Engineer: The target is a DUF7079 domain-containing protein from Flavobacteriales, possibly just one domain of it, and the binder is a 64-residue minibinder.

Target sequence: MKEEINIKERKPIWIVLSEFYLDTELQEHDFRYIAKIIINSPYSLEKVKEINVFEVFPVLQSNLLSVAGEWAGFNEEWLITEILSSLQNRNKLQELNIKAQFKIHKWMQKDYWEKIEQIYDQIKSGYH

Starting binder: QSALAIFVATLPRQFFDMVRRELEEIRRRDSSLSDEEFRELASKRYSEGGRILVEFLRENGLIQ

Predicted structure:
């Protein structure tokens, strides 16, 4: 079943999630920014994690094999185009394969998500 | 031969290829890792990768 995606709402989430795939290590201010973008979005944290796994990871994980890598940020128009193309061509077997691959990749993102979730929970529970 | 059967037959190689790639990325990002530290990390990651593979296959009804 295909979800109808509101691009205007989804774009900020795609962009902040893409930062997980940069060659530079994220810092405390990055985690705060990402948490704030997620909180101000119409999506739950759980939904944002699903967007990461099924929409961003399949596009950007394959690009991590590049020698040069991306340090400053992915081109936004390219990212949106690639995500939409990937989703348009998605079938159930591809989804199963993505789930399998992400089971390993989540180790690379574990520390990032722990830091983001901590900030997210602090803000949600009464900001401070 | 079904696409699902091919997927199941190739999944172990794909899984451990993914583990290897993630370890190479860790080593690239952390130049301070000694060979011994990397070997210990790799041993733990491959062992956990194998456990996760079996769990994934069982969760999805692909093995007994």
């Amino acid at each position: 079943m295909k979800e109808e995606i509101n691009i205007k709402e989804r774009k900020p989430i795609w962009i902040v999630l893409s930062e997980f795939y940069l060659d530079t290590e994220l810092q405390e201010h990055d985690f705060r920014y990402i948490a704030k973008i997620i909180i101000n979005s119409p999506y739950s944290l759980e939904k944002v994690k699903e967007i990461n796994v099924f929409e961003v990871f399949p596009v950007l994980q394959s690009n991590l094999l590049s020698v040069a890598g991306e340090w400053a940020g992915f081109n936004e128009e390219w990212l949106i185009t690639e995500i939409l193309s990937s989703l348009q061509n998605r079938n159930k077997l591809q989804e199963l394969n993505i789930k399998a691959q992400f089971k390993i990749h989540k180790w690379m993102q574990k520390d990032y998500w722990e830091k983001i979730e901590q900030i997210y929970d602090q803000i949600k529970s009464g900001y401070h | 031969q079904s696409a699902l059967a091919i997927f199941v037959a190739t999944l172990p190689r794909q899984f451990f290829d993914m583990v290897r790639r993630e370890l190479e990325e860790i080593r690239r990002r952390d130049s301070s890792l000694s060979d011994e530290e990397f070997r210990e990390l790799a041993s733990k990651r491959y062992s956990e990768g194998g456990r996760i593979l079996v769990e994934f296959l069982r969760e999805n009804g692909l093995i007994q």

What is the site like?

Analyst: It is mostly helical. The target's Leu93, Leu96, Ala100, Ile104, Trp107 and Met108 form a nonpolar strip, bordered by polar Asn97, Gln101, Lys103 and His105. Gln61 and a loop around Asp23 lie nearby. Two binder helices cover this surface. Every structure and binding change here comes from computer prediction, with nothing measured in a lab.

Engineer: The first round takes the binder's Phe7 to Leu. What happens?

Analyst: It is predicted to diminish binding. Phe7, in the first helix, rests against the target's Leu93, Leu96 and Asn97, whereas the variant has no reliable placement. Leucine is also hydrophobic, so the ring's size or flatness probably matters.

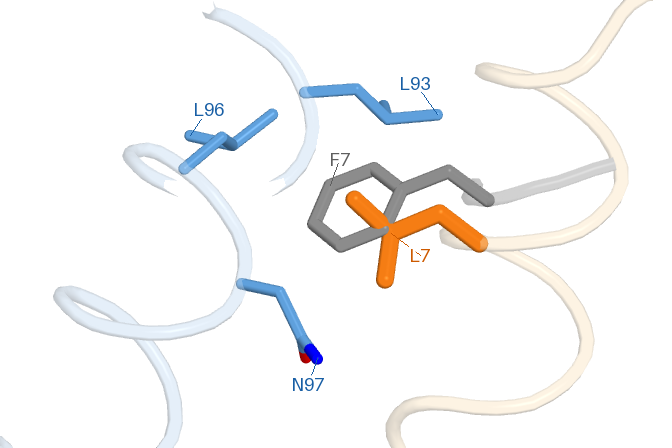
Phe7 to Leu beside target Leu93, Leu96 and Asn97, with the old side chain gray, the new one orange and target residues blue. In every panel, a dashed line is a polar contact in that particular model; only those that persist from model to model count as bonds in the text.

Engineer: And Leu4 to Ala?

Analyst: That underperforms in silico, and the binding mode becomes uncertain. Leu4, a turn before Phe7, only grazes the target's Leu93 and Leu96, so its contacts hardly explain the loss.

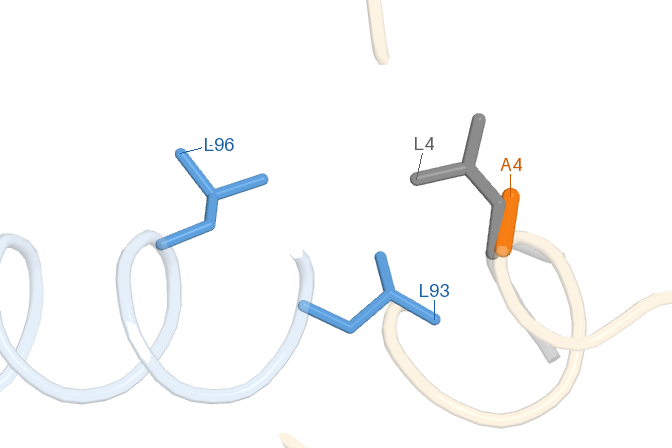
Leu4 to Ala near target Leu93 and Leu96.

Engineer: What about Leu4 to Met with Arg28 to Leu?

Analyst: The pair scores below the working design, again without a dependable pose. Leucine cannot keep the salt bridge from Arg28, late in the first helix, to the target's Asp23, but either replacement could be responsible.

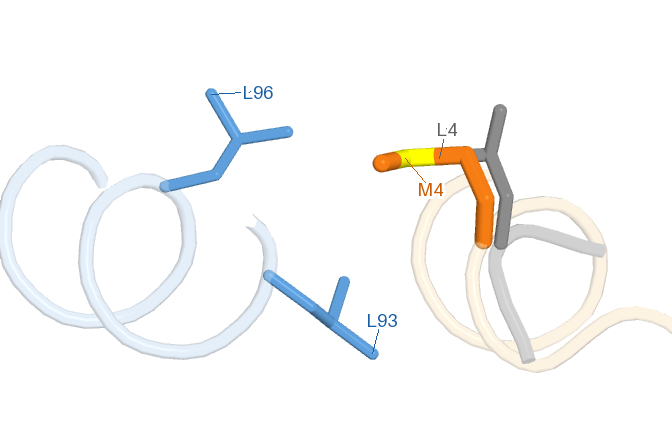
Leu4 to Met near target Leu93 and Leu96.

Engineer: Next come Leu23 to Ile and Gly49 to Ser.

Analyst: Together they are predicted to improve binding, and both enter the working design. Position 23, in the first helix, has no lasting target contact either way. Position 49, in the second, brushes the target's Ile104 and Trp107 before and after. The binder's Glu22 even loses contact with target Met108, and its Glu59 the salt bridge to target Lys103. The contacts leave this gain unexplained.

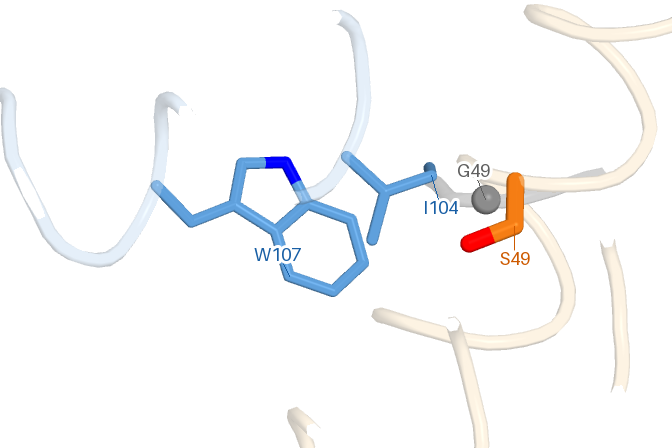
Gly49 to Ser near target Ile104 and Trp107.

Engineer: How does Phe7 to Met fare with Gln14 to Leu?

Analyst: It is predicted to be severely damaging, with no trustworthy pose. The ring against the target's Leu93 and Leu96 is gone again, and Gln14, in the first helix, loses its polar group near target Asn97. This fits a preference for phenylalanine at 7 without isolating it.

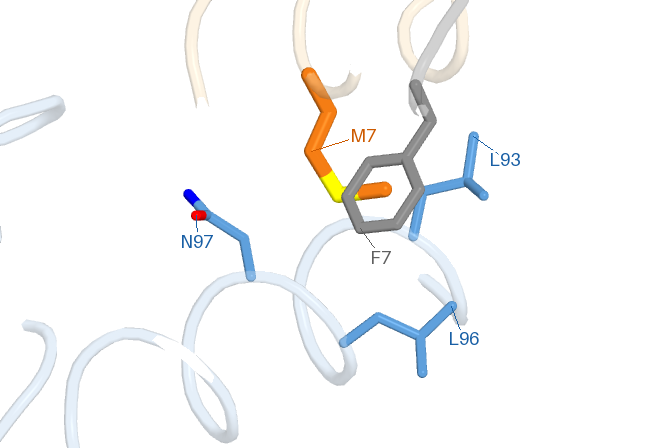
Phe7 to Met beside target Leu93, Leu96 and Asn97.

Engineer: Then Glu22 to Asp with Arg45 to Ala?

Analyst: They score about level with the working design and are not kept. The binder sits differently, though. Glu22, in the first helix, lies against the target's Ile104 and hydrogen-bonds to His105, while Asp22 meets Lys99 and forms a salt bridge with Lys103. Position 45, in the second helix, moves from the target's Trp107 to Leu96. Similar outcomes can hide different interfaces.

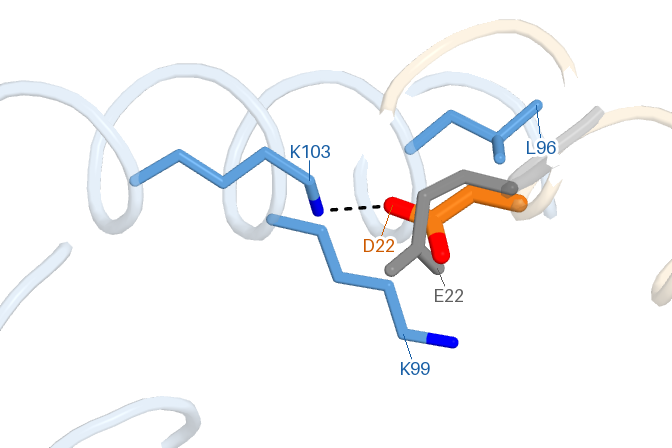
Glu22 to Asp with target Leu96, Lys99 and Lys103, the old binder laid onto the new pose.

Engineer: What of Leu4 to Tyr and Phe56 to Ile?

Analyst: These are predicted to impair binding sharply. Leu4 just reaches the target's Leu93, but Phe56, in the second helix, spreads across Leu96, Lys99, Ala100 and Lys103. Isoleucine may be too small to cover that patch, though the variant's placement is unclear and Tyr4 may contribute.

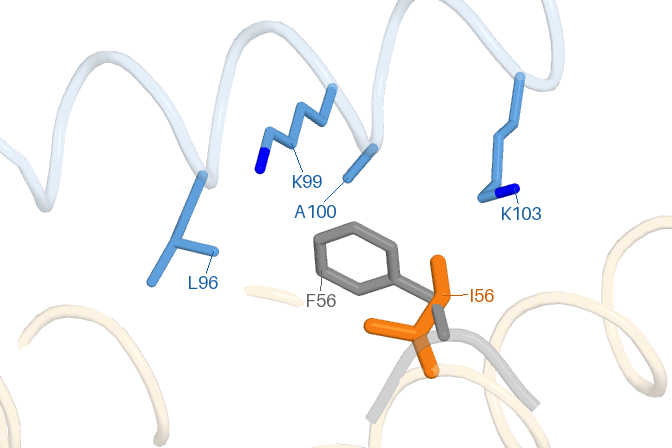
Phe56 to Ile with target Leu96, Lys99, Ala100 and Lys103, the variant laid onto the earlier design's pose.

Engineer: And Arg29 to Asn alone?

Analyst: It scores below the working design. Arg29, at the end of the first helix, lightly touches the target's loop at Leu22. Asparagine makes no stable contact, although the binder's Leu11 picks up target Asn97. Arginine's reach, or its charge near the target's Asp23, may be what helps.

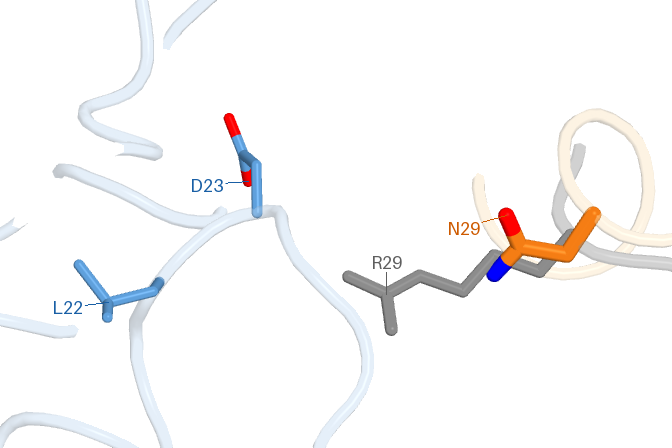
Arg29 to Asn near target Leu22 and Asp23.

Engineer: The next round pairs Arg45 to Val with Glu59 to Asp.

Analyst: That underperforms badly in silico, leaving the pose unresolved. Arg45 lies against the target's Trp107, an aromatic surface that suits a long cationic side chain, and valine has neither length nor charge. Glu59, in the second helix, only skims target Lys103. Losing arginine is a plausible cause, but is not tested alone.

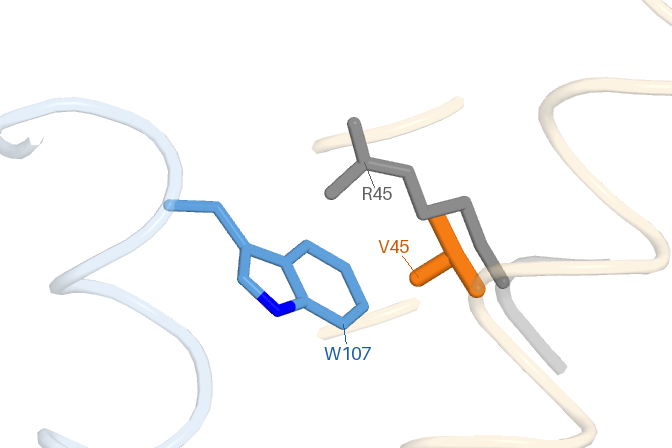
Arg45 to Val beside target Trp107, the variant laid onto the earlier design's pose.

Engineer: What do Met18 to Glu and Phe56 to Asp do?

Analyst: They are predicted to diminish binding greatly, and no convincing complex emerges. Met18, in the first helix, nestles against the target's Gln101 and Ile104, while Phe56 covers Leu96 and Ala100. Both replacements bring charge to nonpolar contacts, where shedding water is likely costly.

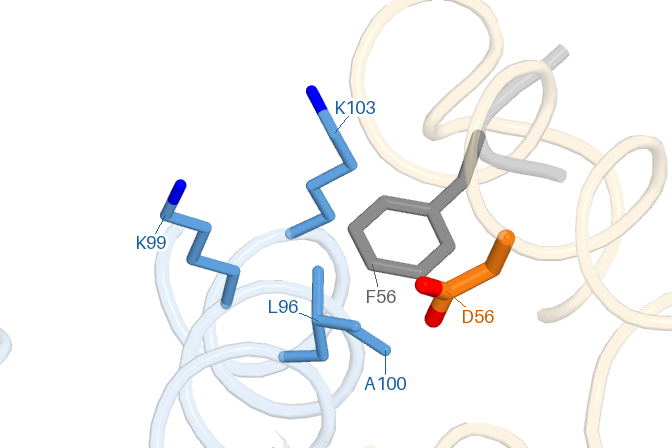
Phe56 to Asp with target Leu96, Lys99, Ala100 and Lys103, the variant laid onto the earlier design's pose.

Engineer: What about Glu22 to Asp by itself?

Analyst: It is predicted to boost binding and joins the working design. Aspartate keeps the hydrogen bond to the target's His105, adds one to Gln61 and touches Met108. The binder's Gln14 also bonds to target Asn97, although Phe7 slips off target Leu96 and Val19 eases away from target Ile104. The shorter acid seems to fit this polar spot better, which suggests that Ala45 cancels its benefit in the earlier pairing.

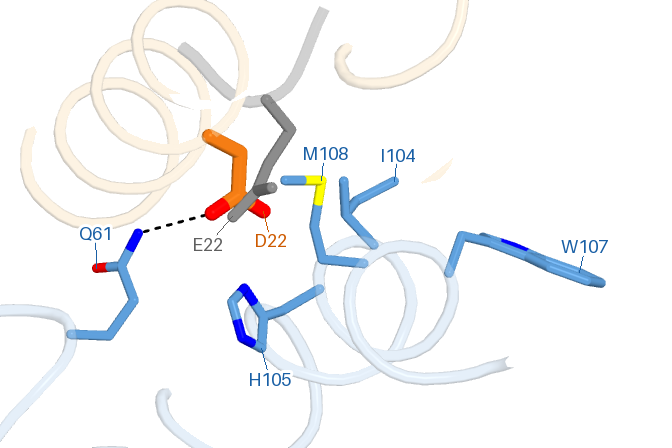
Glu22 to Asp among target Gln61, Ile104, His105, Trp107 and Met108.

Engineer: And Val19 to Ile?

Analyst: It scores far below the working design. In the first helix, isoleucine presses on the target's Ile104, which valine now scarcely reaches. The binder's Phe7 and Ile26 gain contacts, while its Leu11 and Phe15 lose target Asn97 and Gln101. Extra bulk may shift the helix, but the contacts do not account for so large a drop.

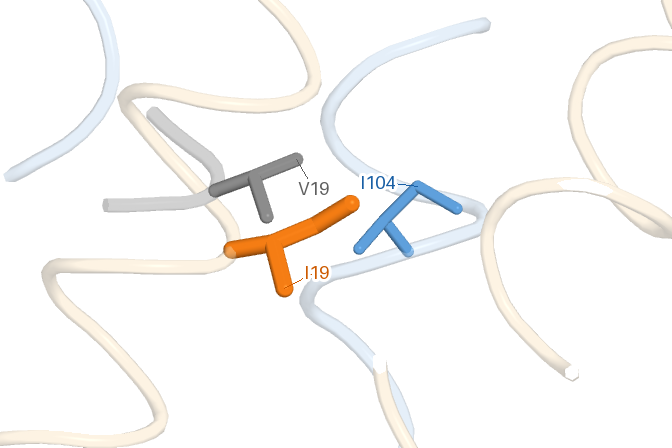
Val19 to Ile beside target Ile104.

Engineer: How about Gln14 to His?

Analyst: It is predicted to be tolerated, with no gain, so glutamine stays. The hydrogen bond to the target's Asn97 gives way to faint contact with Asn97 and Gln101, while the binder's Phe7 regains target Leu96. That bond appears dispensable.

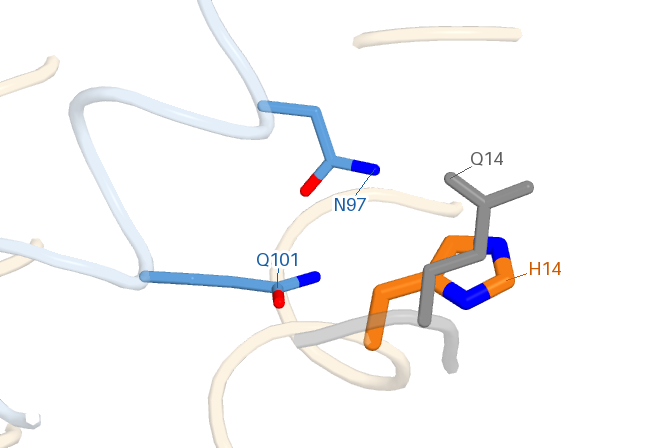
Gln14 to His near target Asn97 and Gln101.

Engineer: Now Met18 to Ile with Ile52 to Tyr.

Analyst: The combination is predicted to be highly damaging, and its placement is unreliable. Met18 fits against the target's Gln61, Gln101 and Ile104, and Ile52, in the second helix, against Lys103 and Ile104. Branching at 18 or a bulky ring at 52 could disturb that fit.

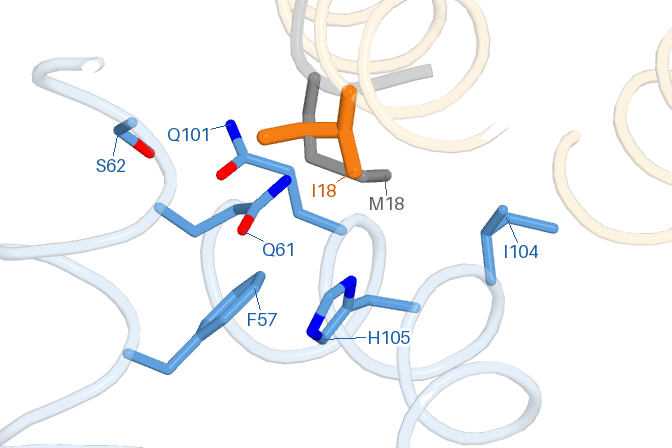
Met18 to Ile among target Phe57, Gln61, Ser62, Gln101, Ile104 and His105.

Engineer: What follows from Glu25 to Lys and Ser49 to Met?

Analyst: This pair outperforms the working design in silico, and both are carried forward. Lys25, in the first helix, keeps glutamate's contact with the target's Met108 and adds a hydrogen bond to the backbone of Tyr21. It also removes a negative charge near target Asp23, which may relieve repulsion. Met49 touches the target's Ile104 less than serine does, while the binder's Met18 gains target Phe57. Lysine offers the clearer rationale, but the credit cannot be divided.

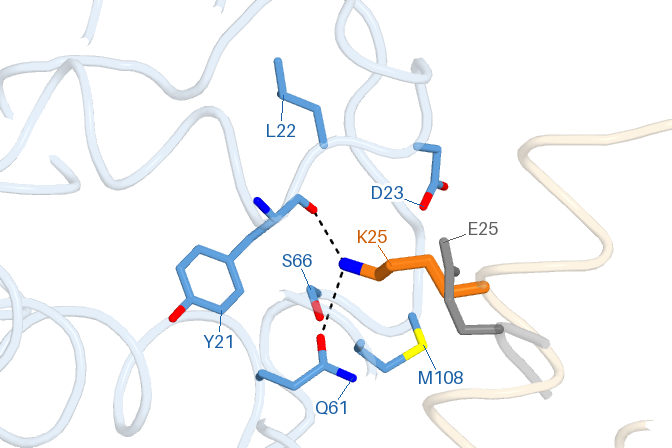
Glu25 to Lys with target Tyr21, Leu22, Asp23, Gln61 and Met108.

Engineer: And Gly50 to Ser with Ile52 to Glu?

Analyst: Predicted binding is essentially unchanged, and neither is adopted. Position 50, in the second helix, stays clear of the target. Glu52 lies against the target's Lys103 and Ile104 as isoleucine does, perhaps because its carbon stem supplies the contact and the lysine accommodates its charge.

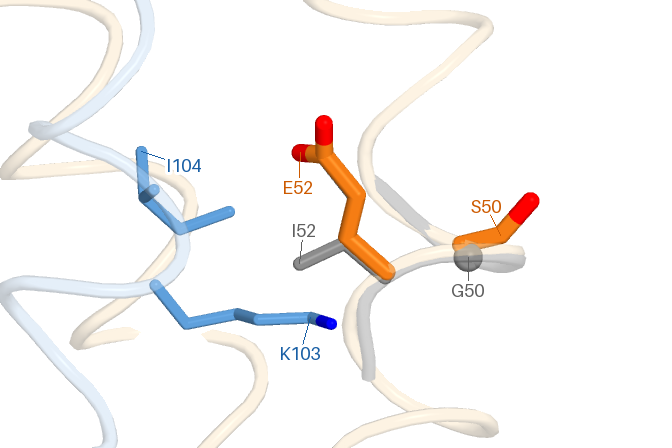
Ile52 to Glu and Gly50 to Ser, with target Lys103 and Ile104.

Engineer: What about Asp22 to Asn and Asn60 to Glu?

Analyst: They are predicted to impair binding. Asp22 now hydrogen-bonds to the target's Gln61, His105 and Trp107, whereas asparagine retains only contact with Met108. Glu60, in the second helix, stays on target Leu96 and adds a salt bridge to Lys99, but the binder's Leu41 and Arg45 each lose an interaction. The carboxylate at 22 probably matters, though this round does not isolate it.

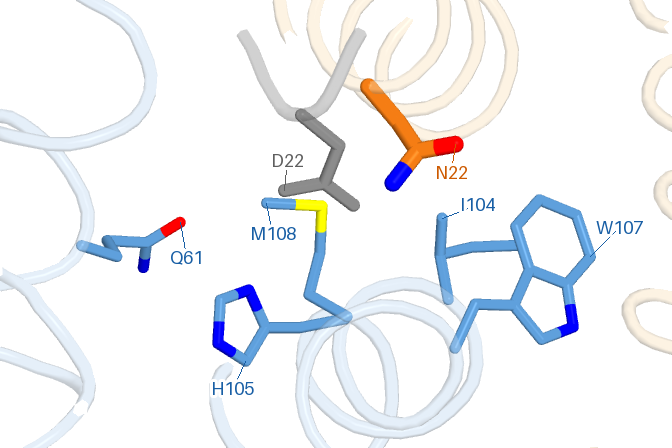
Asp22 to Asn among target Gln61, Ile104, His105, Trp107 and Met108.

Engineer: Then Met18 to Arg with Arg29 to Ser?

Analyst: That variant underperforms in silico. Arg18 hydrogen-bonds to the target's Gln61 and Gln101 but gives up methionine's contact with Ser62 and His105. Ser29 bonds to the backbone of target Asp23, replacing arginine's bonds to the Phe20 and Leu22 backbone. The binder's Asp22 also loses target Gln61 and Trp107. The new bonds apparently fail to make up for those displaced.

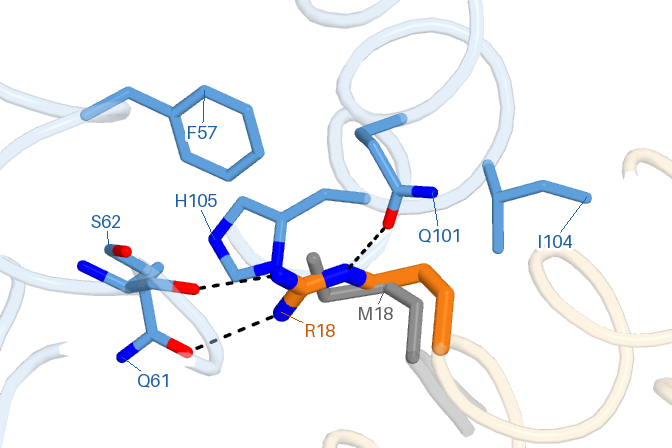
Met18 to Arg among target Phe57, Gln61, Ser62, Gln101, Ile104 and His105.

Engineer: And Leu41 to Met with Glu55 to Asp?

Analyst: The pair is predicted to be neutral and is left out. These second-helix positions lose, respectively, contact with the target's Trp107 and a salt bridge to Lys103, while the binder's Leu11 gains target Ala100. Neither lost interaction looks essential.

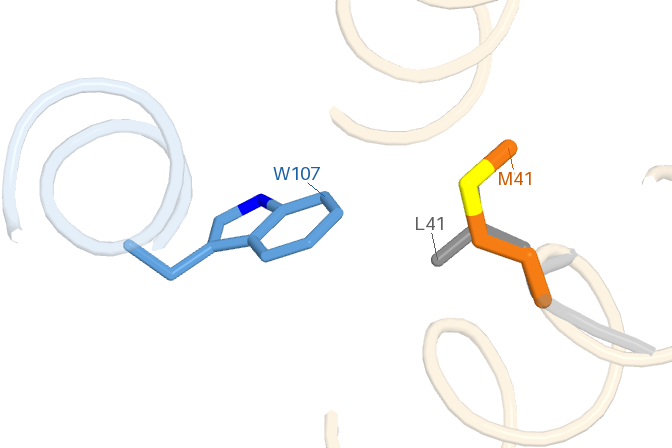
Leu41 to Met near target Trp107.

Engineer: Which design comes out best overall?

Analyst: The one carrying Glu22 to Asp, Leu23 to Ile, Glu25 to Lys and Gly49 to Met, the last by way of serine. It scores far above the start, with a confidently predicted interface.

Final binder: QSALAIFVATLPRQFFDMVRRDIEKIRRRDSSLSDEEFRELASKRYSEMGRILVEFLRENGLIQ

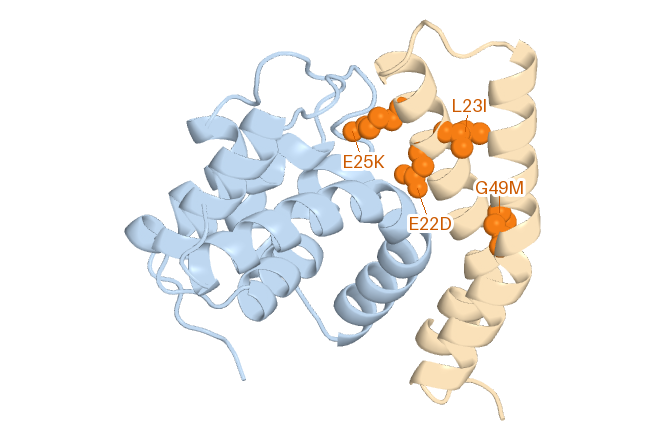
The whole final complex, with the target pale blue, the binder pale orange and side chains that differ from the start as orange spheres.

Engineer: So what does this target want from a binder?

Analyst: The predictions favor hydrophobic cover for its helical strip: binder Phe7 over the target's Leu93 and Leu96, Phe56 over Leu96 and Ala100, and Phe15, a flexible Met18 and a compact Val19 around Ile104. For polar contacts they favor a short acid at binder position 22, facing the target's Gln61, His105 and Trp107. Long, positive side chains suit the loop around the target's Asp23, as with binder Lys25, Arg28 and Arg29, and binder Arg45 suits target Trp107. Support is most direct at binder positions 7, 19, 22 and 29, each tested alone.

Binder positions 14, 41, 50, 52 and 55 accept at least some change. The predictions argue against shrinking Leu4, Phe7 or Arg29 and against enlarging Val19. On the evidence of paired replacements, they also disfavor charge at 18 or 56, and trading a snug fit for an extra hydrogen bond or salt bridge.